# A minibinder against DoxX from Actinomycetes

The target is a DoxX protein from Actinomycetes, and the sequence used here may cover just one domain of it.

Target sequence: MKLRNLPTRLATGAFILHSGLEKWRGDEATAQALHGMASGTFPVLKGLRPTEFLRTLSVGEIALGAALLSPTVSTGVAGAALTGFSGSLLATYLRTPGLTKPGSVWPTPDGLGISKDVWMLGIGLGLLADALTRSAAEKLPTRS

The site is mostly helical and largely nonpolar, with glycines and alanines lying among bulkier hydrophobic residues and a few polar or charged ones. The binder, a minibinder of 63 residues, meets it with two helices.

Starting design: GLRSITKRLYEAQKEETKKALDDVIDSGGSDPEPIDDLIANLGFLFFAAFVYAVVSYADDAAN

This is the structural model for those sequences.
């Protein structure tokens, strides 16, 4: 883990890990709400029961948070996973009725919580871009 | 178990992403809605693959 990525990886990793741990203990009402929202955007999730979805989402967030916090996980892998996660949240945010103001991308009060997770997309893209830029630089001839 | 759930989800999402790609191709790449669908599906596919890989690794380590 490179020092320049330490603040972003620690902050996002800690939040996402905590979020996943909270979802592991989530009740049926939470499972139904999250499953309904996500399956409206990604139809494959309709094949899961709400509790199966919540458990799977919890594990995915724990895994992502742990990967971001782990110095043995490359910034490229962690960044790519965060980008995929945050991109999925953005799609869900934009496609769920009632979360955006009419004719805009800006949140209603109901959308404010999930809209904050969209900021992690920028962070994920930044981590991924840093990893790809460093990989390209390392492949250039550097003979002295 | 969790491994089978994540495998089913990954494989199903892979098919959805292929459909989204076909929609972009059928539209000639000029319509924004098929492109937006493809981008969303690619993001979710990668995350689903990540989760399936981690669950599979953890399951192998427990056995």
């Amino acid at each position: 883990m490179k020092l320049r990525n330490l603040p972003t990886r620690l902050a996002t990793g800690a939040f996402i890990l905590h979020s996943g741990l909270e979802k592991w203990r989530g009740d049926e009402a939470t499972a139904q709400a999250l499953h309904g929202m996500a399956s409206g955007t990604f139809p494959v999730l309709k094949g899961l029961r709400p509790t199966e979805f919540l458990r799977t989402l919890s594990v995915g967030e724990i895994a992502l948070g742990a990967a971001l916090l782990s110095p043995t996980v490359s910034t490229g892998v962690a960044g790519a996973a965060l980008t995929g996660f945050s991109g999925s949240l953005l799609a869900t945010y934009l496609r769920t009725p009632g979360l955006t103001k009419p004719g805009s991308v800006w949140p209603t009060p109901d959308g404010l919580g999930i809209s904050k997770d969209v900021w992690m997309l920028g962070i994920g893209l930044g981590l991924l871009a840093d990893a790809l830029t460093r990989s390209a630089a390392e492949k250039l001839p550097t003979r002295s | 178990g969790l491994r089978s759930i994540t495998k089913r989800l990954y494989e199903a999402q892979k098919e959805e992403t292929k459909k989204a790609l076909d929609d972009v191709i059928d539209s000639g790449g000029s319509d924004p809605e098929p492109i937006d669908d493809l981008i969303a599906n690619l993001g979710f596919l990668f995350f689903a693959a990540f989760v399936y890989a981690v669950v599979s690794y953890a399951d192998d380590a427990a056995n």

In the starting design, binder helix 1 lies against target V44, L45, L48, E52, T56 and V59. Helix 2 runs from target R95 and F42, past S88, to a surface formed by target residues in the stretches G60 to A67 and A80 to F85. All structures and binding outcomes described here are computed, not measured. Each variant makes one swap in the binder and is compared with the best design so far.

## Helix 1 around target V44

The swap Q13W is predicted to destabilize the complex severely. In the starting design, binder Q13 rests against target V44, whereas with tryptophan the binder has no reliable modelled placement. The large, rigid ring may not fit here, though there are no dependable contacts to confirm this. Glutamine stays.

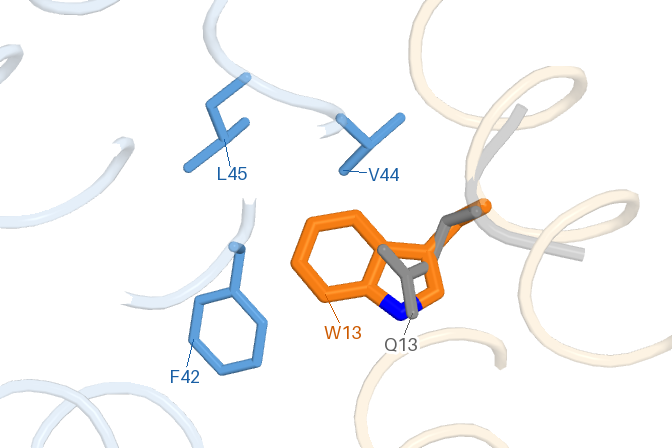
Binder swap Q13W beside target F42, V44 and L45, with the old side chain in gray, the new one in orange and target residues in blue. Dashes in these pictures mark polar contacts in a single prediction; a bond that most other predictions lack is treated as absent in the text.

With T17A, the variant scores about level with the starting design. Neither threonine nor alanine makes lasting contact with the target, which probably explains why losing the hydroxyl and a methyl group matters so little. The swap is not carried forward.

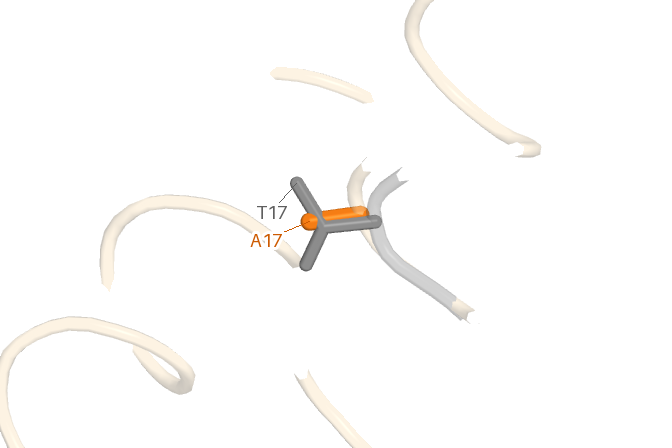
Binder swap T17A, with no target residue near enough to be drawn.

## Helix 2 from target R95 to A63

D36F has a positive predicted effect. Binder D36 only grazes target R95, while the phenylalanine settles against target A91, L94 and R95. An aromatic ring can cover the alanine and leucine side chains and lie along an arginine, so the gain plausibly comes from burying a patch that the short, charged aspartate leaves unused. This variant becomes the best design so far.

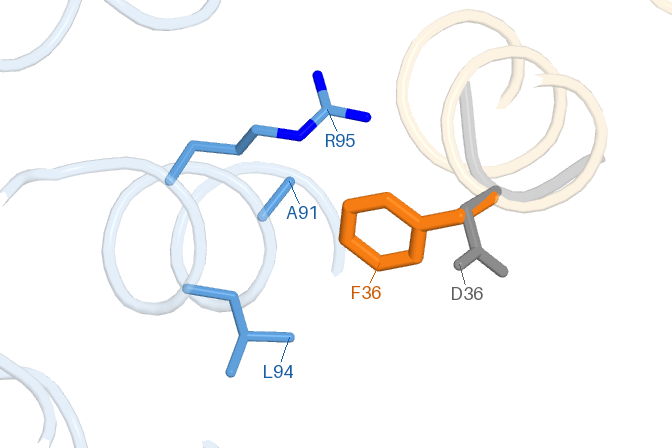
Binder swap D36F with target A91, L94 and R95.

Swapping in alanine with V54A leaves the modelled interface about as good as before. Binder V54 sits against target A63, which the alanine scarcely reaches, and binder F50 picks up a contact with target A67. Either the valine contributes little or the two changes offset each other. The design keeps V54.

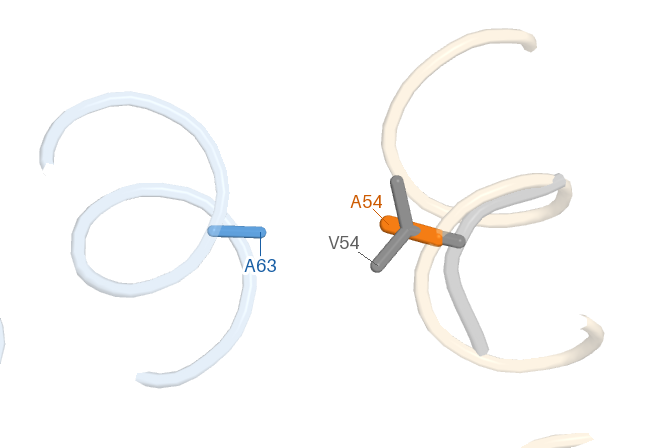
Binder swap V54A next to target A63.

The F44I variant scores far below the best design so far. Binder F44 nestles against target F42, L45 and S88, and also forms a backbone hydrogen bond with S88. With isoleucine, no trustworthy arrangement of the complex emerges. The shorter, branched side chain probably cannot span these residues as the flat ring does, which suggests that F44 is an anchor. It is retained.

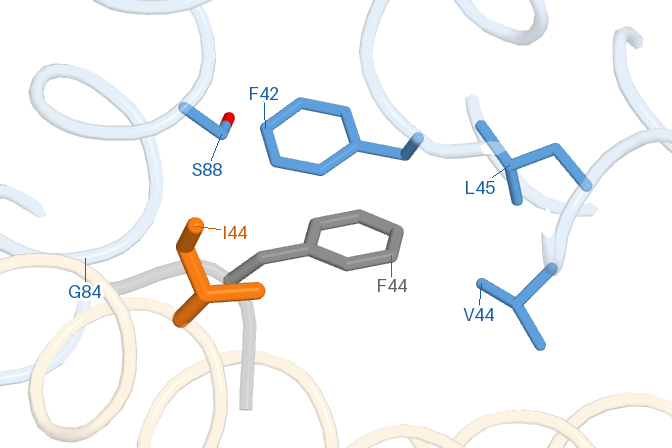
Binder swap F44I among target F42, V44, L45, G84 and S88.

D37K reverses a charge, and the modelled interface improves. Binder D37 forms a salt bridge with target R95, and the lysine has no persistent partner on the target, so the contacts do not explain the gain. One possibility is that the bridge is dispensable because binder E33, a helical turn away, can pair with the same arginine. The best design so far now carries D36F and D37K.

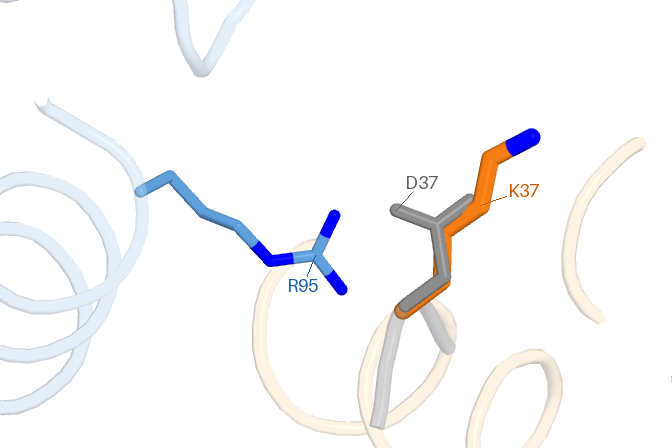
Binder swap D37K near target R95.

Shortening an acidic side chain with E33D gives what is expected to be a much weaker binder. In the best design so far, binder E33 makes a salt bridge with target R95. Aspartate holds no steady contact, and binder F36 also loses target R95 while binder L9 loses target L48. Since the charge is unchanged, reach is the likely issue: glutamate's extra methylene may let it hold the arginine beside the F36 ring. E33 stays.

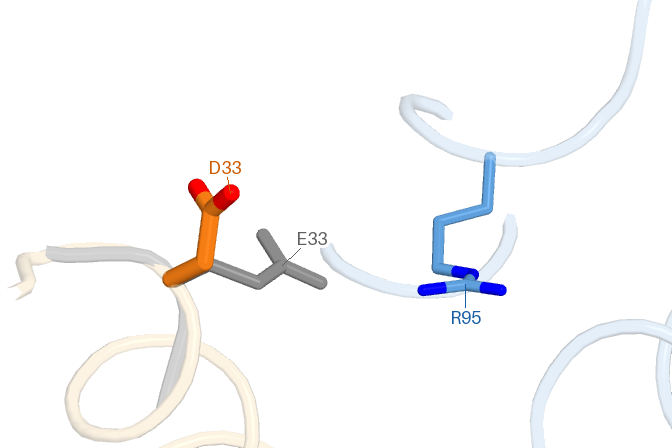
Binder swap E33D near target R95.

F46V is predicted to stabilize the complex. Although binder F46 lies on target A80 and A81 in the starting design, it has no consistent target contact in the best design so far. Valine does fit against target A80. A compact hydrophobic side chain may sit more easily on this alanine than a large ring does. The swap is carried forward with D36F and D37K.

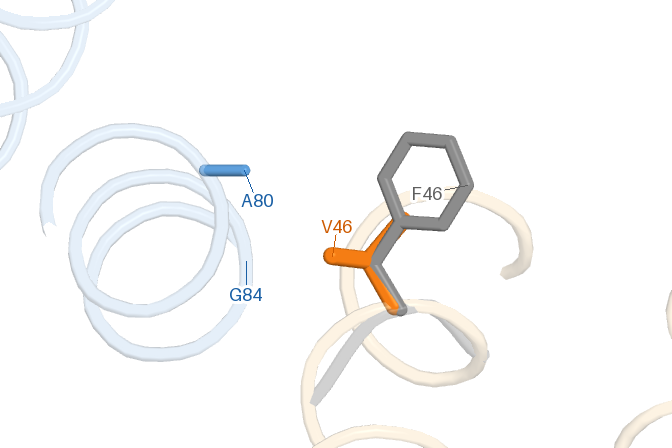
Binder swap F46V with target A80 and G84.

For N41L, the predicted effect is strongly negative. Binder N41 just brushes target F42, and leucine makes fuller contact with it. Elsewhere, however, binder L9 and E16 both lose target V44, and binder F36 loses target A91. The local hydrophobic contact seems to come at the cost of how both helices are seated. The swap is dropped.

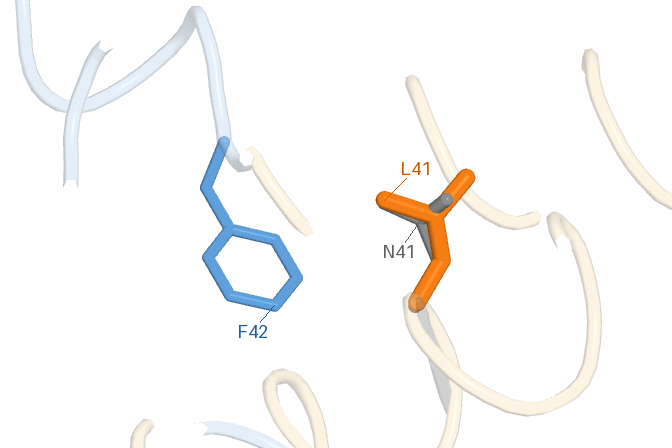
Binder swap N41L beside target F42.

The modelled interface deteriorates sharply with F50D. Binder F50 covers target A63, L64, A67 and A81, while aspartate manages only a glancing touch on A81. Binder V46 gains target G84, but binder L2, L9 and F47 lose target T56, L48 and L64, respectively. Removing the ring and setting a charge against a nonpolar patch are both likely to be costly, and this swap cannot separate the two. F50 remains.

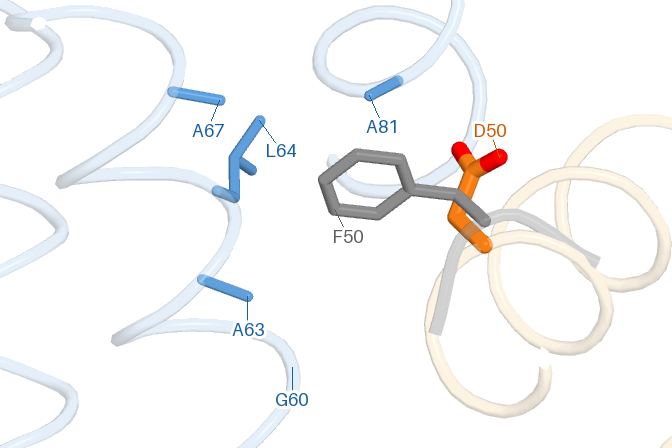
Binder swap F50D among target G60, A63, L64, A67 and A81.

## The helix 1 side chains facing target V44

A12K makes no appreciable difference to predicted binding. Binder A12 touches target V44, and so does the lysine. The position apparently has room for a longer side chain, perhaps because lysine can lay its hydrocarbon stem on the valine and point its charge away. Alanine is kept.

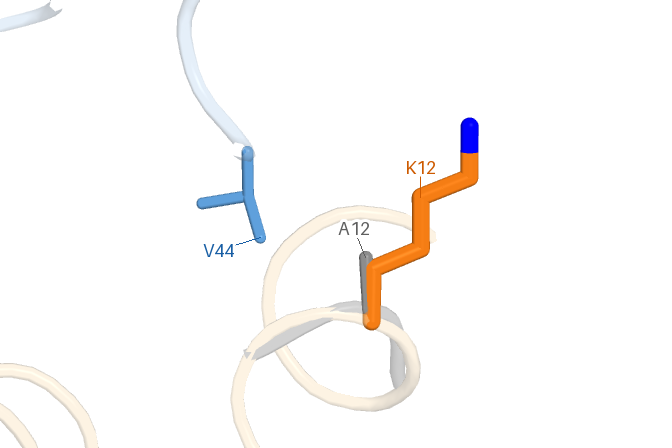
Binder swap A12K next to target V44.

One turn along the helix, E16V scores roughly the same as the best design so far. Glutamate and valine both lean on target V44, so neither the negative charge nor a wholly hydrophobic side chain appears to offer an advantage here. The design continues with E16.

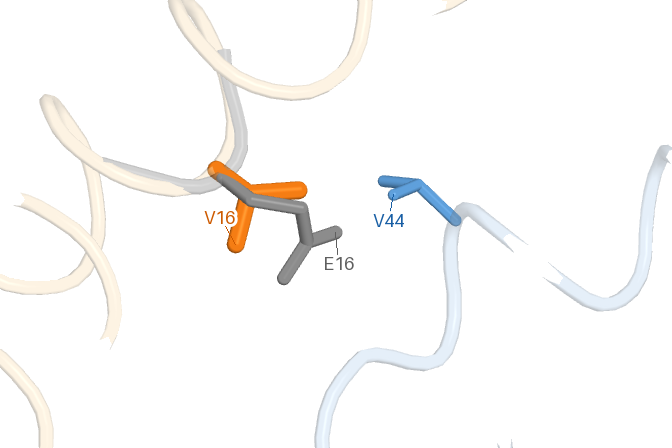
Binder swap E16V next to target V44.

## Helix 2 over target F85, F42 and A91

With F47M, the design is expected to be a far weaker binder. Binder F47 contacts target G60, L64, G84 and F85, and methionine reaches the same residues, so the contacts alone do not account for the result. Glycines leave shallow, open surfaces on a helix, and a rigid ring may fill that space and meet target F85 better than a flexible chain can. Phenylalanine stays.

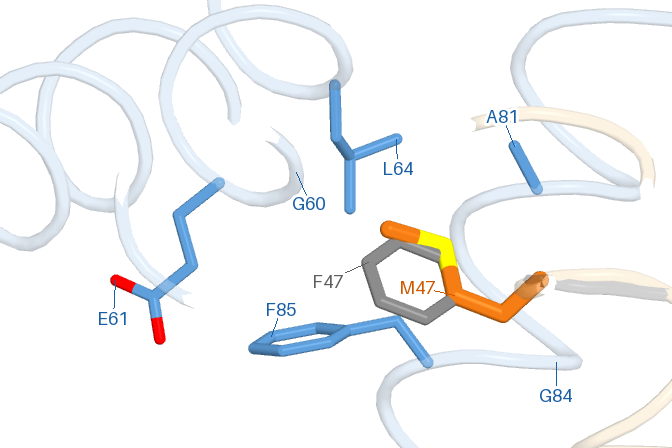
Binder swap F47M among target G60, E61, L64, A81, G84 and F85.

Enlarging the ring with F36W is predicted to destabilize the complex greatly. Binder F36 lies against target A91, L94 and R95, and tryptophan keeps A91 and L94 but lets go of the arginine. Taken with the aspartate that starts at this position, this suggests that the patch suits a nonpolar ring of a particular size and shape. F36 is retained.

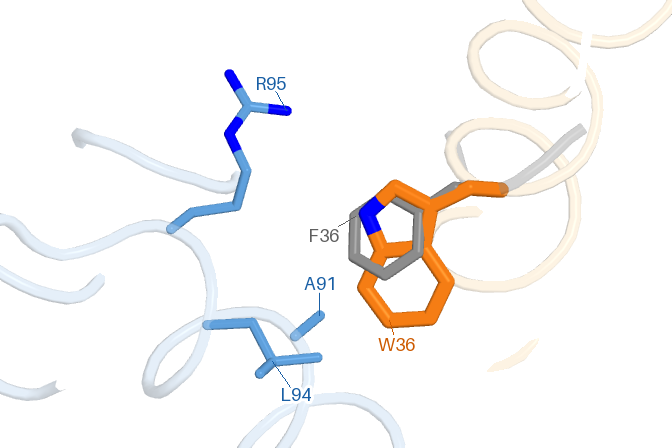
Binder swap F36W with target A91, L94 and R95.

N41V scores far below the best design so far. Like asparagine, valine only skims target F42. Binder V46 gains target G84, but the salt bridge from binder E33 to target R95 breaks, and binder F36 comes away from target A91 and L94. Both hydrophobic replacements at position 41 thus disturb contacts elsewhere, which hints that the polar asparagine helps the binder sit properly despite its slight direct contact. N41 stays in place.

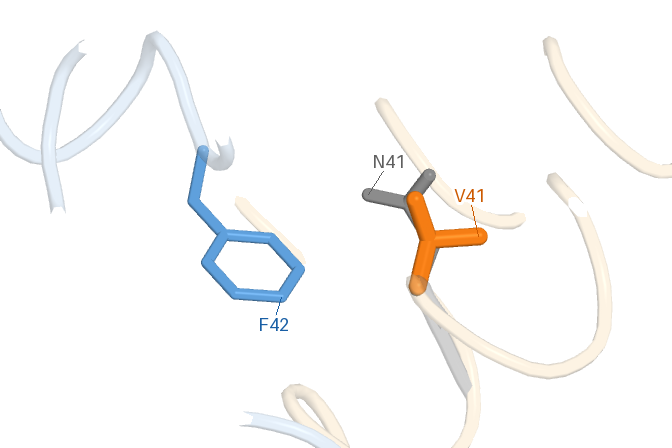
Binder swap N41V beside target F42.

A40W has a large negative predicted effect. Binder A40 tucks against target F42, and tryptophan extends from there to target A91 and R95. Meanwhile binder F36 loses target A91, binder E33 loses its salt bridge with target R95, and binder L9 loses target L48. The big ring appears to compete with its neighbours for target surface they already use. The swap is set aside.

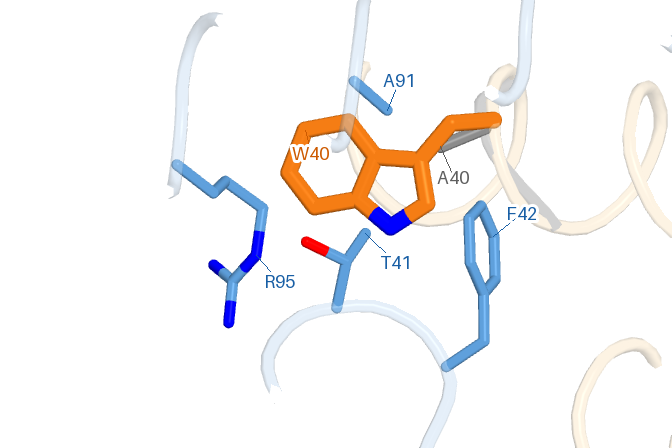
Binder swap A40W with target T41, F42, A91 and R95.

## Binder position 13 and target V44

With Q13M, the predicted effect is essentially neutral. In the best design so far, binder Q13 makes only marginal contact with target V44. Methionine rests on it more fully, but binder L9 loses that same valine, while binder V46 gains target G84. This looks like an exchange of contacts with no net benefit, and the swap is not adopted.

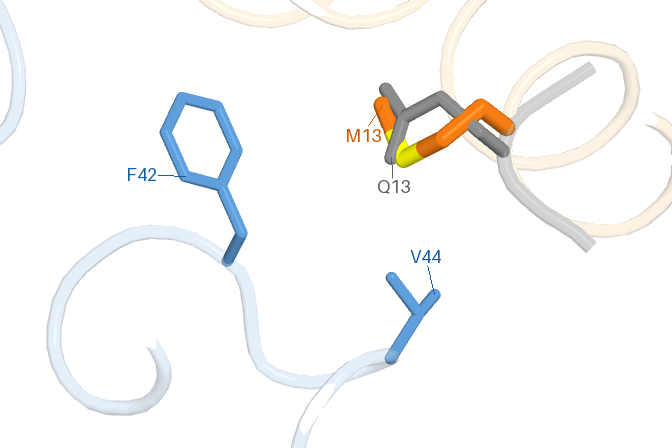
Binder swap Q13M beside target F42 and V44.

The Q13T variant scores on a par with the best design so far. Threonine, like glutamine, hardly reaches target V44. Binder V46 gains target G84, while binder L9 loses target V44 and binder F36 loses target L94. Position 13 seems to accept small or flexible side chains, polar or not, though not the rigid bulk of tryptophan. Glutamine is kept.

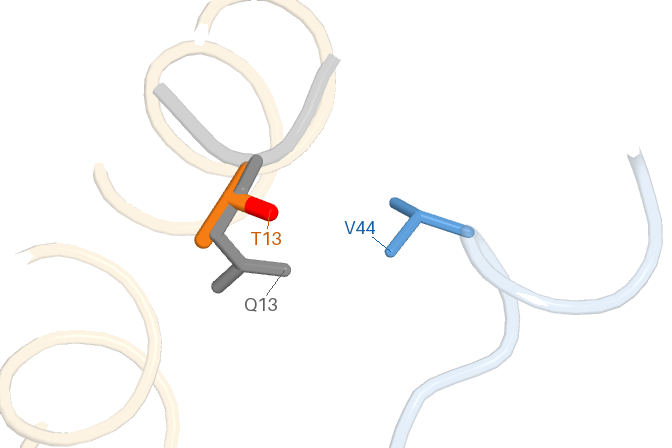
Binder swap Q13T beside target V44.

## The whole interface

The best design overall combines D36F, D37K and F46V. It scores far above the starting design, and its interface is predicted with confidence.

Final design: GLRSITKRLYEAQKEETKKALDDVIDSGGSDPEPIFKLIANLGFLVFAAFVYAVVSYADDAAN

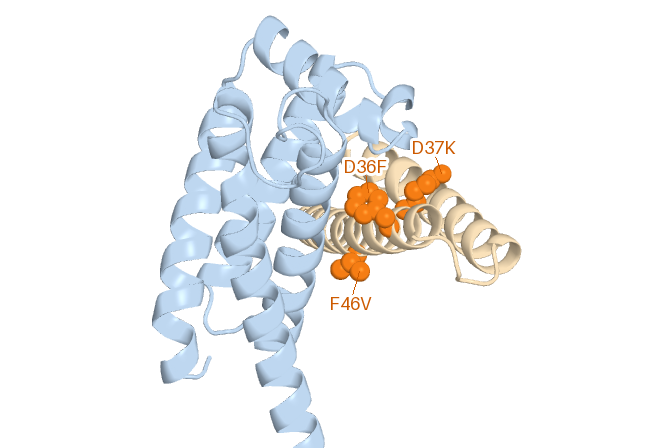
The whole final complex, with the target in pale blue, the binder in pale orange and the side chains that differ from the start as orange spheres.

The predictions favor a binder whose helix 2 carries the interface on a row of phenylalanines. Binder F44 lies on target F42, L45 and S88, binder F47 on target G60, L64, G84 and F85, and binder F50 on target A63, L64, A67 and A81. Binder F36 extends the row to target A91, L94 and R95, beside a glutamate at position 33 that is long enough to pair with the arginine. Between these residues, the predictions favor a small alanine at 40, a polar asparagine at 41, a compact valine at 46, and lysine over aspartate at 37.

On helix 1, binder L2, I5 and L9 supply hydrophobic contacts, although no variant tests them. Binder positions 12, 16 and 17, along with 54 on helix 2, tolerate the swaps tried without a predicted gain, as does position 13 with methionine or threonine.

The changes to avoid, according to the predictions, are replacing the rings at binder positions 44, 47 and 50 with the nonaromatic residues tried, shortening the acid at 33, putting leucine or valine at 41, and placing tryptophan at 13, 36 or 40. They favor side chains sized to their own patch of this target over ones that add a local contact while displacing those of their neighbours.